# Fitting a minibinder to a Methylococcaceae globin

An arginine stands out on this target, a globin from Methylococcaceae, offering a positive charge beside a largely nonpolar stretch of helix. The binder is a helical minibinder of 67 residues. Every structure and binding effect described here is computed, not measured.

Target: MNQFNDSFERCINDPLFLDQFYEVFLSSSDEISGMFTDTDMGTQKAMLMTSLVYMSRAHKGSLASIAEKHNKHNLNINPYLYALWLDSLIAAAKSIDPLFDDMTERLWRETLQQGIDFMVSQYD

Starting binder: MPFDTARIVRKILARAKESDPKVRKVYREGARRMLKNFEEEYRNDPNGPYGPENKKSIAFLRKFLKE

That arginine is target R57. Each candidate is compared with the baseline, the best design so far.

## Candidate 1

Q: I plan to introduce K22→S + E41→Y + N54→W. What happens to binding?

A: Predicted binding stays put, and so does the baseline. The binder loses salt bridges to target D40 and R57, plus N54's hydrogen bond to R57. Its new Y41 may compensate, lying against target R57, A58 and S62 and hydrogen-bonding to the Y54 backbone.

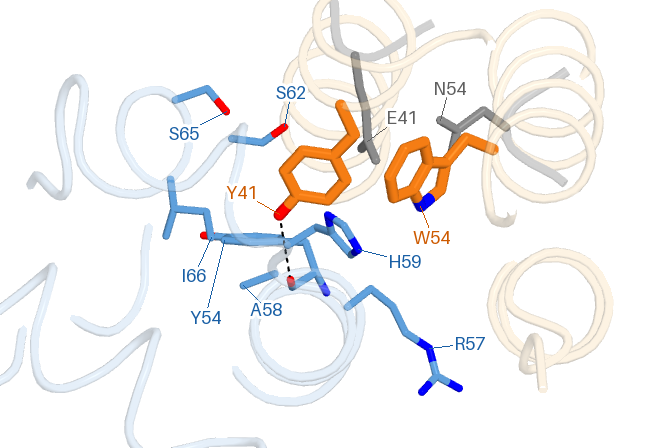
E41→Y and N54→W near target Y54, R57 and S62, with old side chains gray, new ones orange and target residues blue. Dashes in these pictures mark polar contacts in a single prediction; the description keeps to bonds found in a majority of the models.

## Candidate 2

Q: Is binding gained or reduced with V26→L + R33→E + Y50→G?

A: Greatly reduced, in the prediction. In the baseline, binder V26 meets target T43, A46 and M47, binder R33 reaches target H70 and N74, and binder Y50 rests on target K60. The variant cannot be placed reliably, so contacts cannot identify the cause.

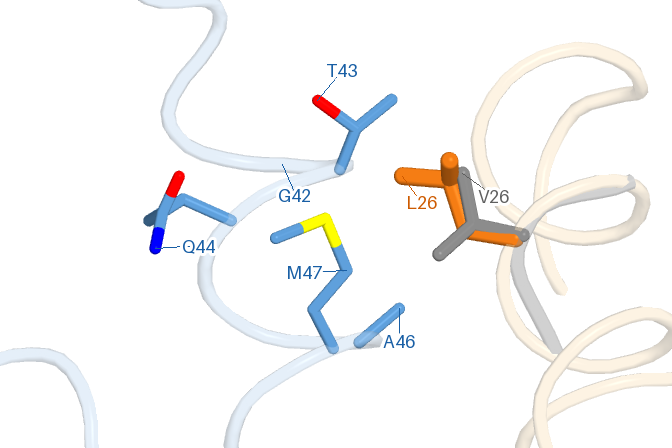
V26→L, overlaid on the earlier pose, near target T43, A46 and M47.

## Candidate 3

Q: If N37→D were made, would binding suffer?

A: No, it is predicted to improve, and this becomes the baseline. On binder helix 2, N37 only grazes target Y54, whereas D37 sits against it and forms a hydrogen bond. A carboxylate is a strong acceptor, which plausibly suits the tyrosine.

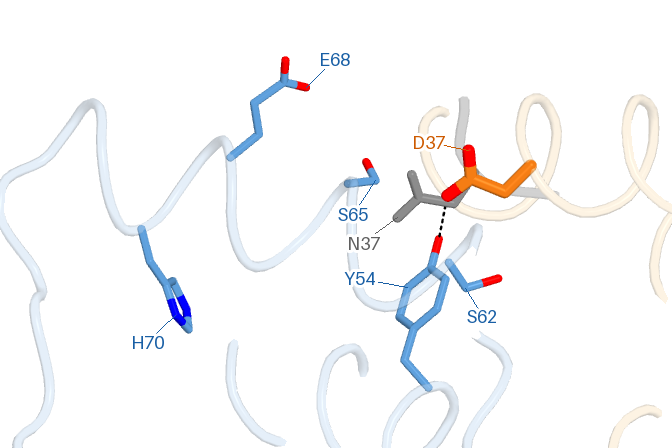
N37→D near target Y54, S65 and H70.

## Candidate 4

Q: Would R7→H + R15→L + D37→N give a stronger or a weaker binder?

A: Weaker, the prediction suggests. Binder H7 hydrogen-bonds to target E9 but lacks the arginine's salt bridges to D6 and E9. Binder positions 15 and 37 lose their hydrogen bonds to the target's I12 backbone and Y54, respectively. Any of these losses could contribute.

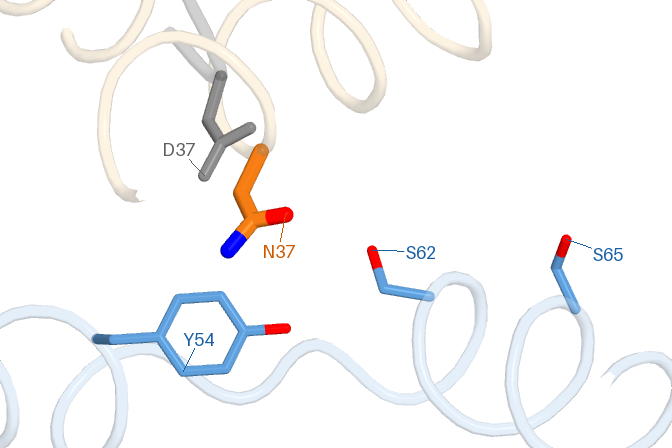
D37→N near target Y54, S62 and S65.

## Candidate 5

Q: Does M1→W make this a better binder?

A: No, predicted binding is no different. The binder's first residue has no stable partner, and tryptophan merely brushes the target's own M1, so its extra surface seems to go unused.

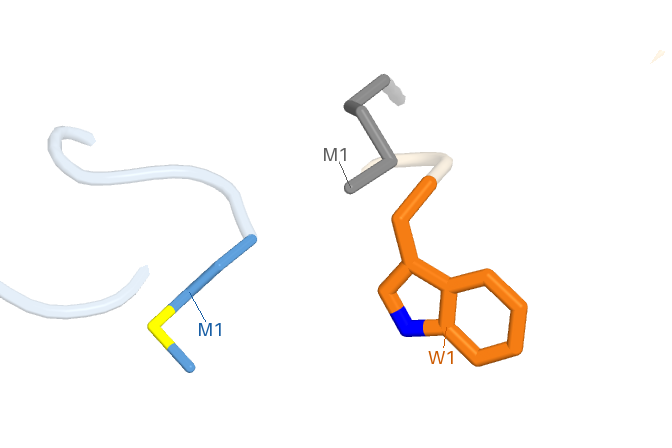
Binder M1→W near target M1.

## Candidate 6

Q: Suppose I introduce Y42→L. What happens to binding?

A: It is expected to stay put. Neither side chain at this helix 2 position makes lasting contact with the target, which probably explains the indifference.

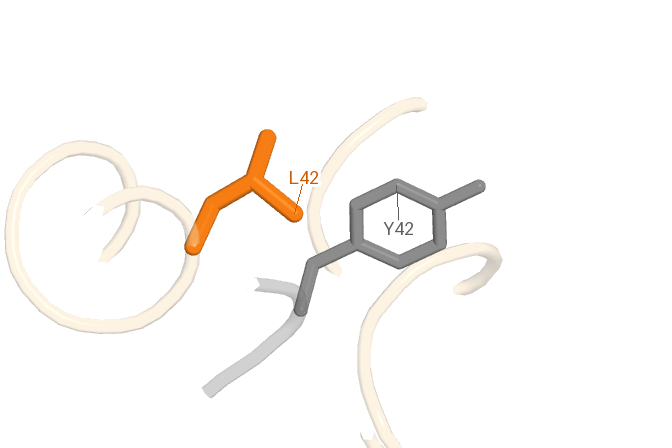
Y42→L, with no target residue close enough to draw.

## Candidate 7

Q: Is binding gained or reduced with F3→T?

A: Neither; the prediction is unchanged. In the binder's opening loop, F3 covers target F4, N5, F8 and S56. Threonine keeps only N5 but hydrogen-bonds to it, perhaps offsetting the lost packing.

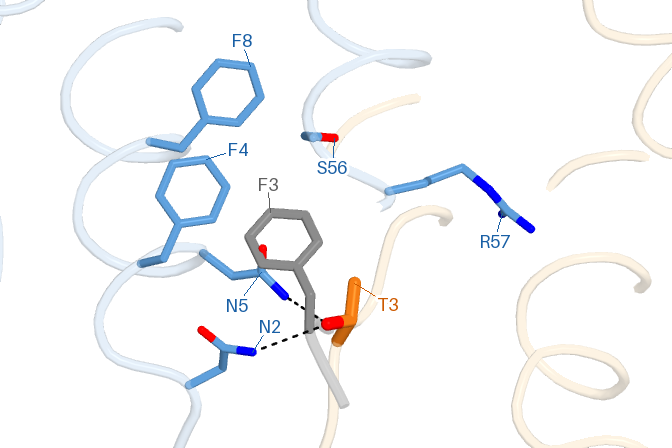
F3→T near target F4, N5, F8 and S56.

## Candidate 8

Q: If V26→T were made, would binding suffer?

A: No, modelled binding holds steady. Threonine resembles valine in shape and still meets target T43 and A46, though no longer M47. This helix 2 position apparently tolerates a hydroxyl.

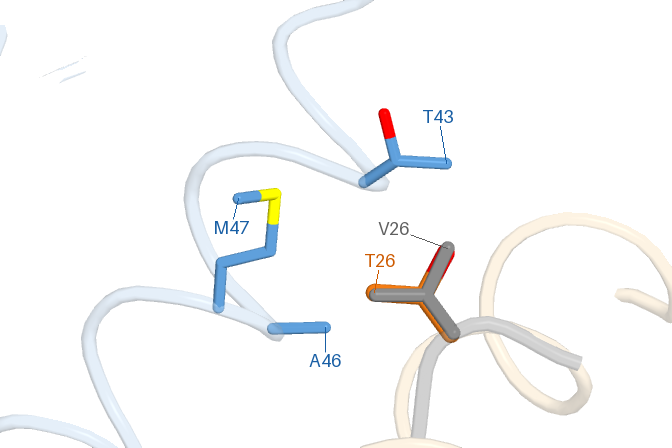
V26→T near target T43, A46 and M47.

## Candidate 9

Q: Would the binder be stronger or weaker with I12→M?

A: Stronger, by prediction, so M12 joins D37 in the baseline. From binder helix 1, isoleucine touches target M49, while methionine also reaches V53. The longer, flexible side chain probably fills this nonpolar patch better.

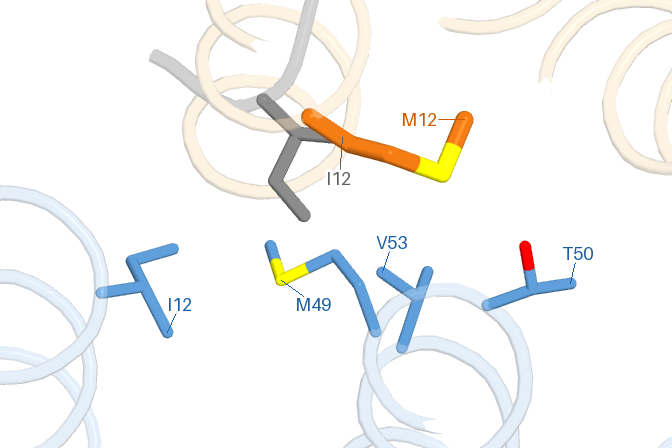
Binder I12→M near target M49, T50 and V53.

## Candidate 10

Q: Does T5→S + R7→K + Y50→L make this a better binder?

A: No, it is computed to be about the same. Binder S5 preserves the hydrogen bond to target R57. Binder K7 lacks the salt bridge to target E9, while binder L50 extends beyond target K60 to R57 and S62. Gains and losses may cancel.

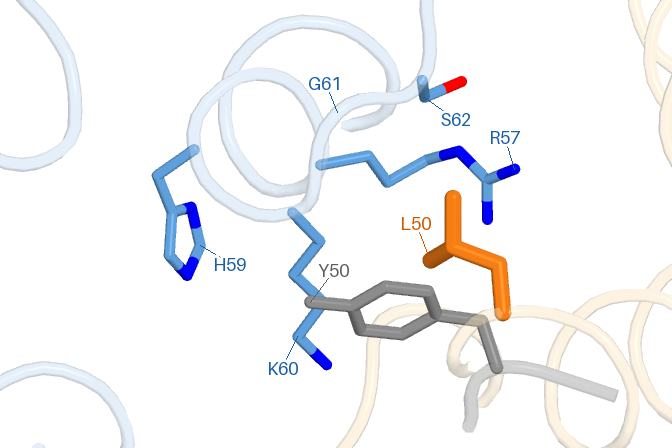
Y50→L near target R57, K60 and S62.

## Candidate 11

Q: I plan to introduce E53→D. What happens to binding?

A: Predicted binding stays level. The shorter acid on binder helix 3 still forms a salt bridge with target R57, so the chemistry hardly changes.

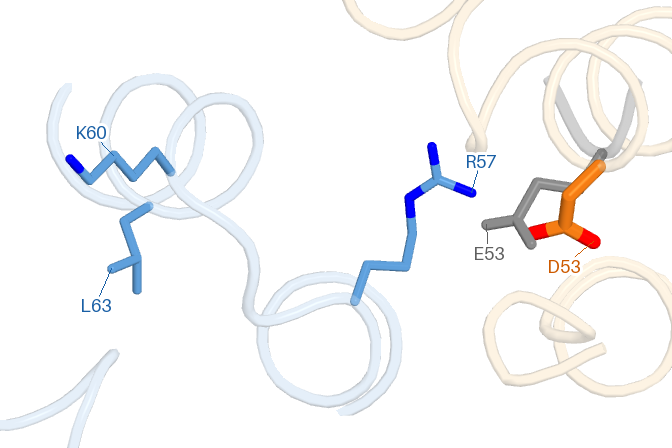
E53→D near target R57, K60 and L63.

## Candidate 12

Q: Is binding gained or reduced with E41→T?

A: Reduced, as modelled. In this baseline, binder E41 lies against target L63, whereas threonine only skims K60, G61 and S62. Binder D37 also trades contact with target I66 for polar bonds to S65 and K69. Reach may matter at position 41, since the long tyrosine is tolerated within candidate 1.

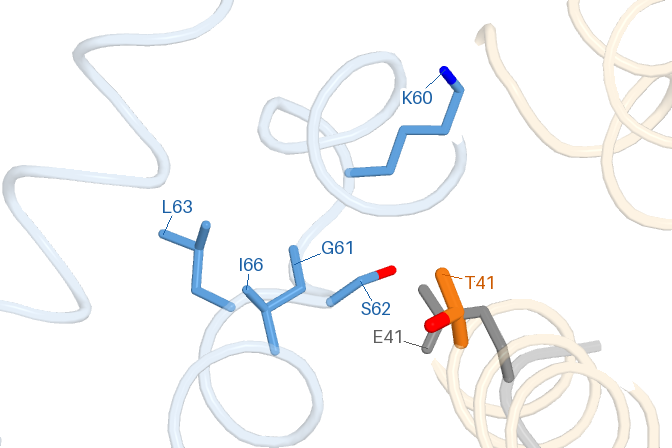
E41→T near target K60, S62 and L63.

## Candidate 13

Q: If F3→V were made, would binding suffer?

A: No, it is expected to hold steady. In this baseline, binder F3 rests only on target N5, and the smaller valine maintains that contact.

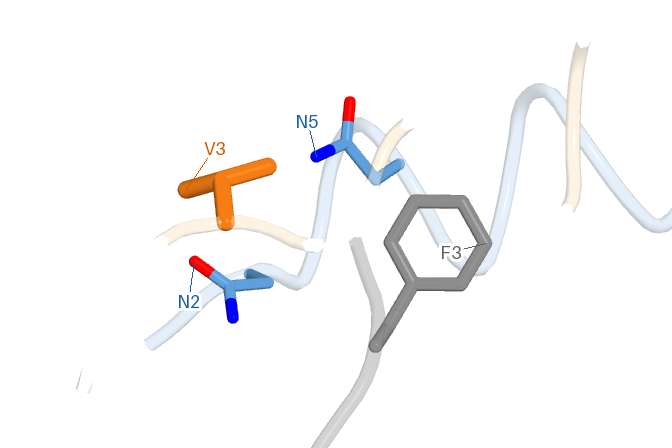
F3→V near target N2 and N5, with the old binder overlaid on the new pose.

## Candidate 14

Q: Would T5→K + V9→E + V23→L give a stronger or a weaker binder?

A: Far weaker, the prediction suggests. Binder K5 replaces a hydrogen bond to target R57 with a nearby positive charge, and binder E9 puts an acid near nonpolar target V53. Binder L23 still meets target G42. Repulsion and lost helix 1 packing on target I12 and V53 are plausible causes, but no substitution is tested alone.

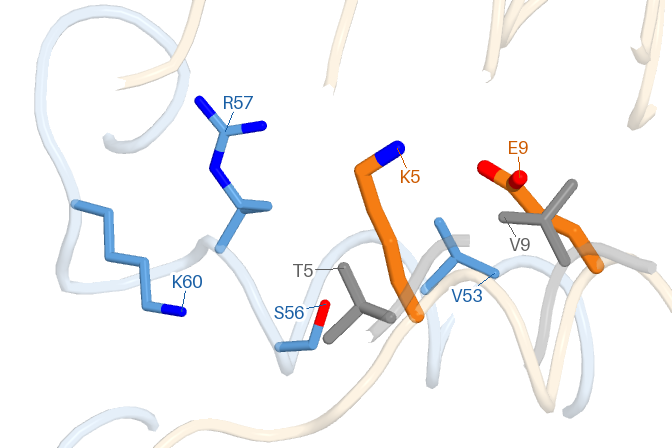
T5→K and V9→E near target V53 and R57.

## Candidate 15

Q: Does Y27→L make this a better binder?

A: No, a much worse one by prediction. Tyrosine on binder helix 2 spans target A46 and M49, while leucine reaches only A46. Binder helix 1 also loses contacts with target I12 and V53, suggesting that the ring supports the surrounding interface.

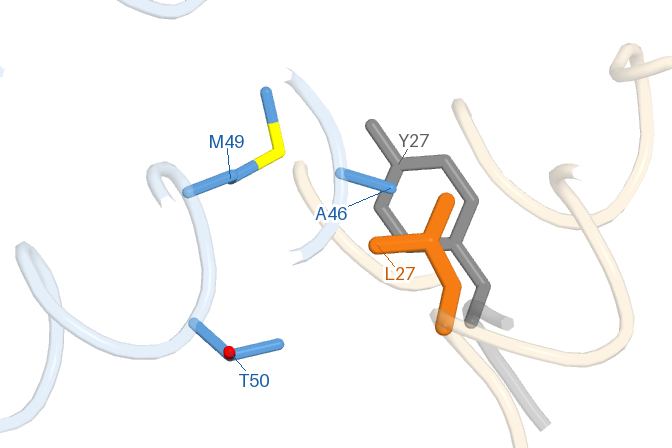
Y27→L near target A46, M49 and T50.

## Candidate 16

Q: Suppose I introduce M34→F. What happens to binding?

A: Predicted binding decreases. Both side chains meet target T50, V53 and Y54, so those contacts do not explain it. The rigid ring on helix 2 may disturb binder helix 1, which loses contacts with target I12 and V53.

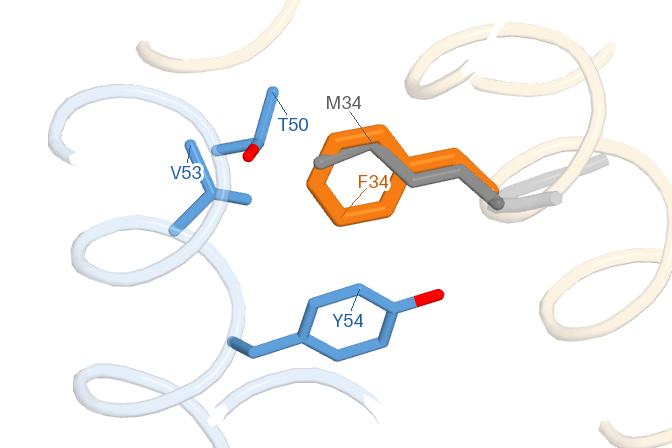
M34→F near target T50, V53 and Y54.

## Candidate 17

Q: Is binding gained or reduced with F3→M + M12→F + E53→T?

A: Gained, in the prediction, and all three enter the baseline. Binder M3 extends beyond target N5 to F4, F8 and S56, and binder F12 adds target T50 to M49 and V53. Binder position 53 loses its salt bridge to target R57. Broader packing may outweigh that loss, though no single substitution can take the credit.

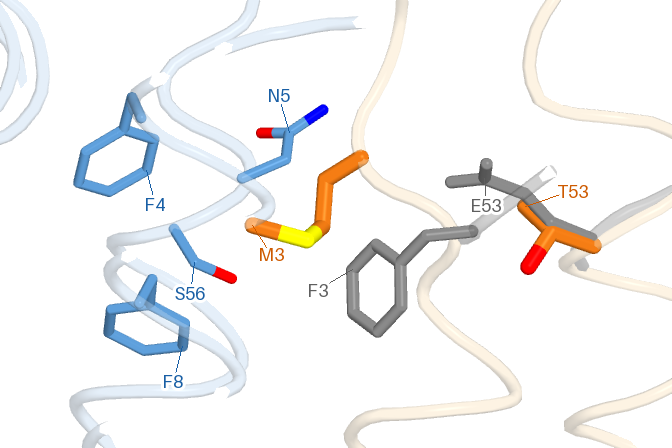
F3→M and E53→T, with target F4, N5, F8 and S56 drawn and the old binder overlaid on the new pose.

## What this target wants

Candidate 17 is the best design overall and is predicted to bind far better than the start. It carries F3→M + I12→F + N37→D + E53→T.

Final binder: MPMDTARIVRKFLARAKESDPKVRKVYREGARRMLKDFEEEYRNDPNGPYGPTNKKSIAFLRKFLKE

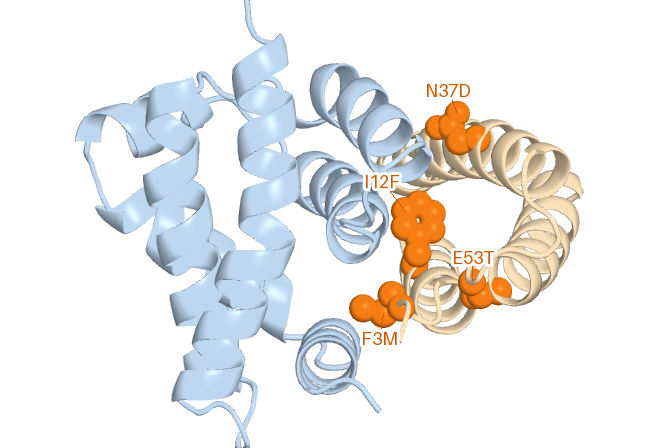
The final complex, with the target pale blue, the binder pale orange and side chains that differ from the start as orange spheres.

The predictions favor a nonpolar core over target A46, M49 and V53. On the binder, that means a large hydrophobic side chain at 12, tyrosine at 27 and flexible methionine at 34. Beside this core, they favor aspartate at binder position 37 to hydrogen-bond with target Y54.

Around target R57, the best design keeps a small hydroxyl-bearing residue at binder position 5 and a long glutamate at 41, while the acid at 53 appears dispensable. It also keeps binder R7 and R15, which engage target E9 and the I12 backbone, although neither is tested alone. Binder positions 1, 3 and 42 tolerate the substitutions tried.

The predictions argue against leucine at binder position 27, phenylalanine at 34 and threonine at 41. Less certainly, because the evidence comes from combined substitutions, they discourage a positive charge beside target R57, an acid near target V53, and the set V26→L + R33→E + Y50→G.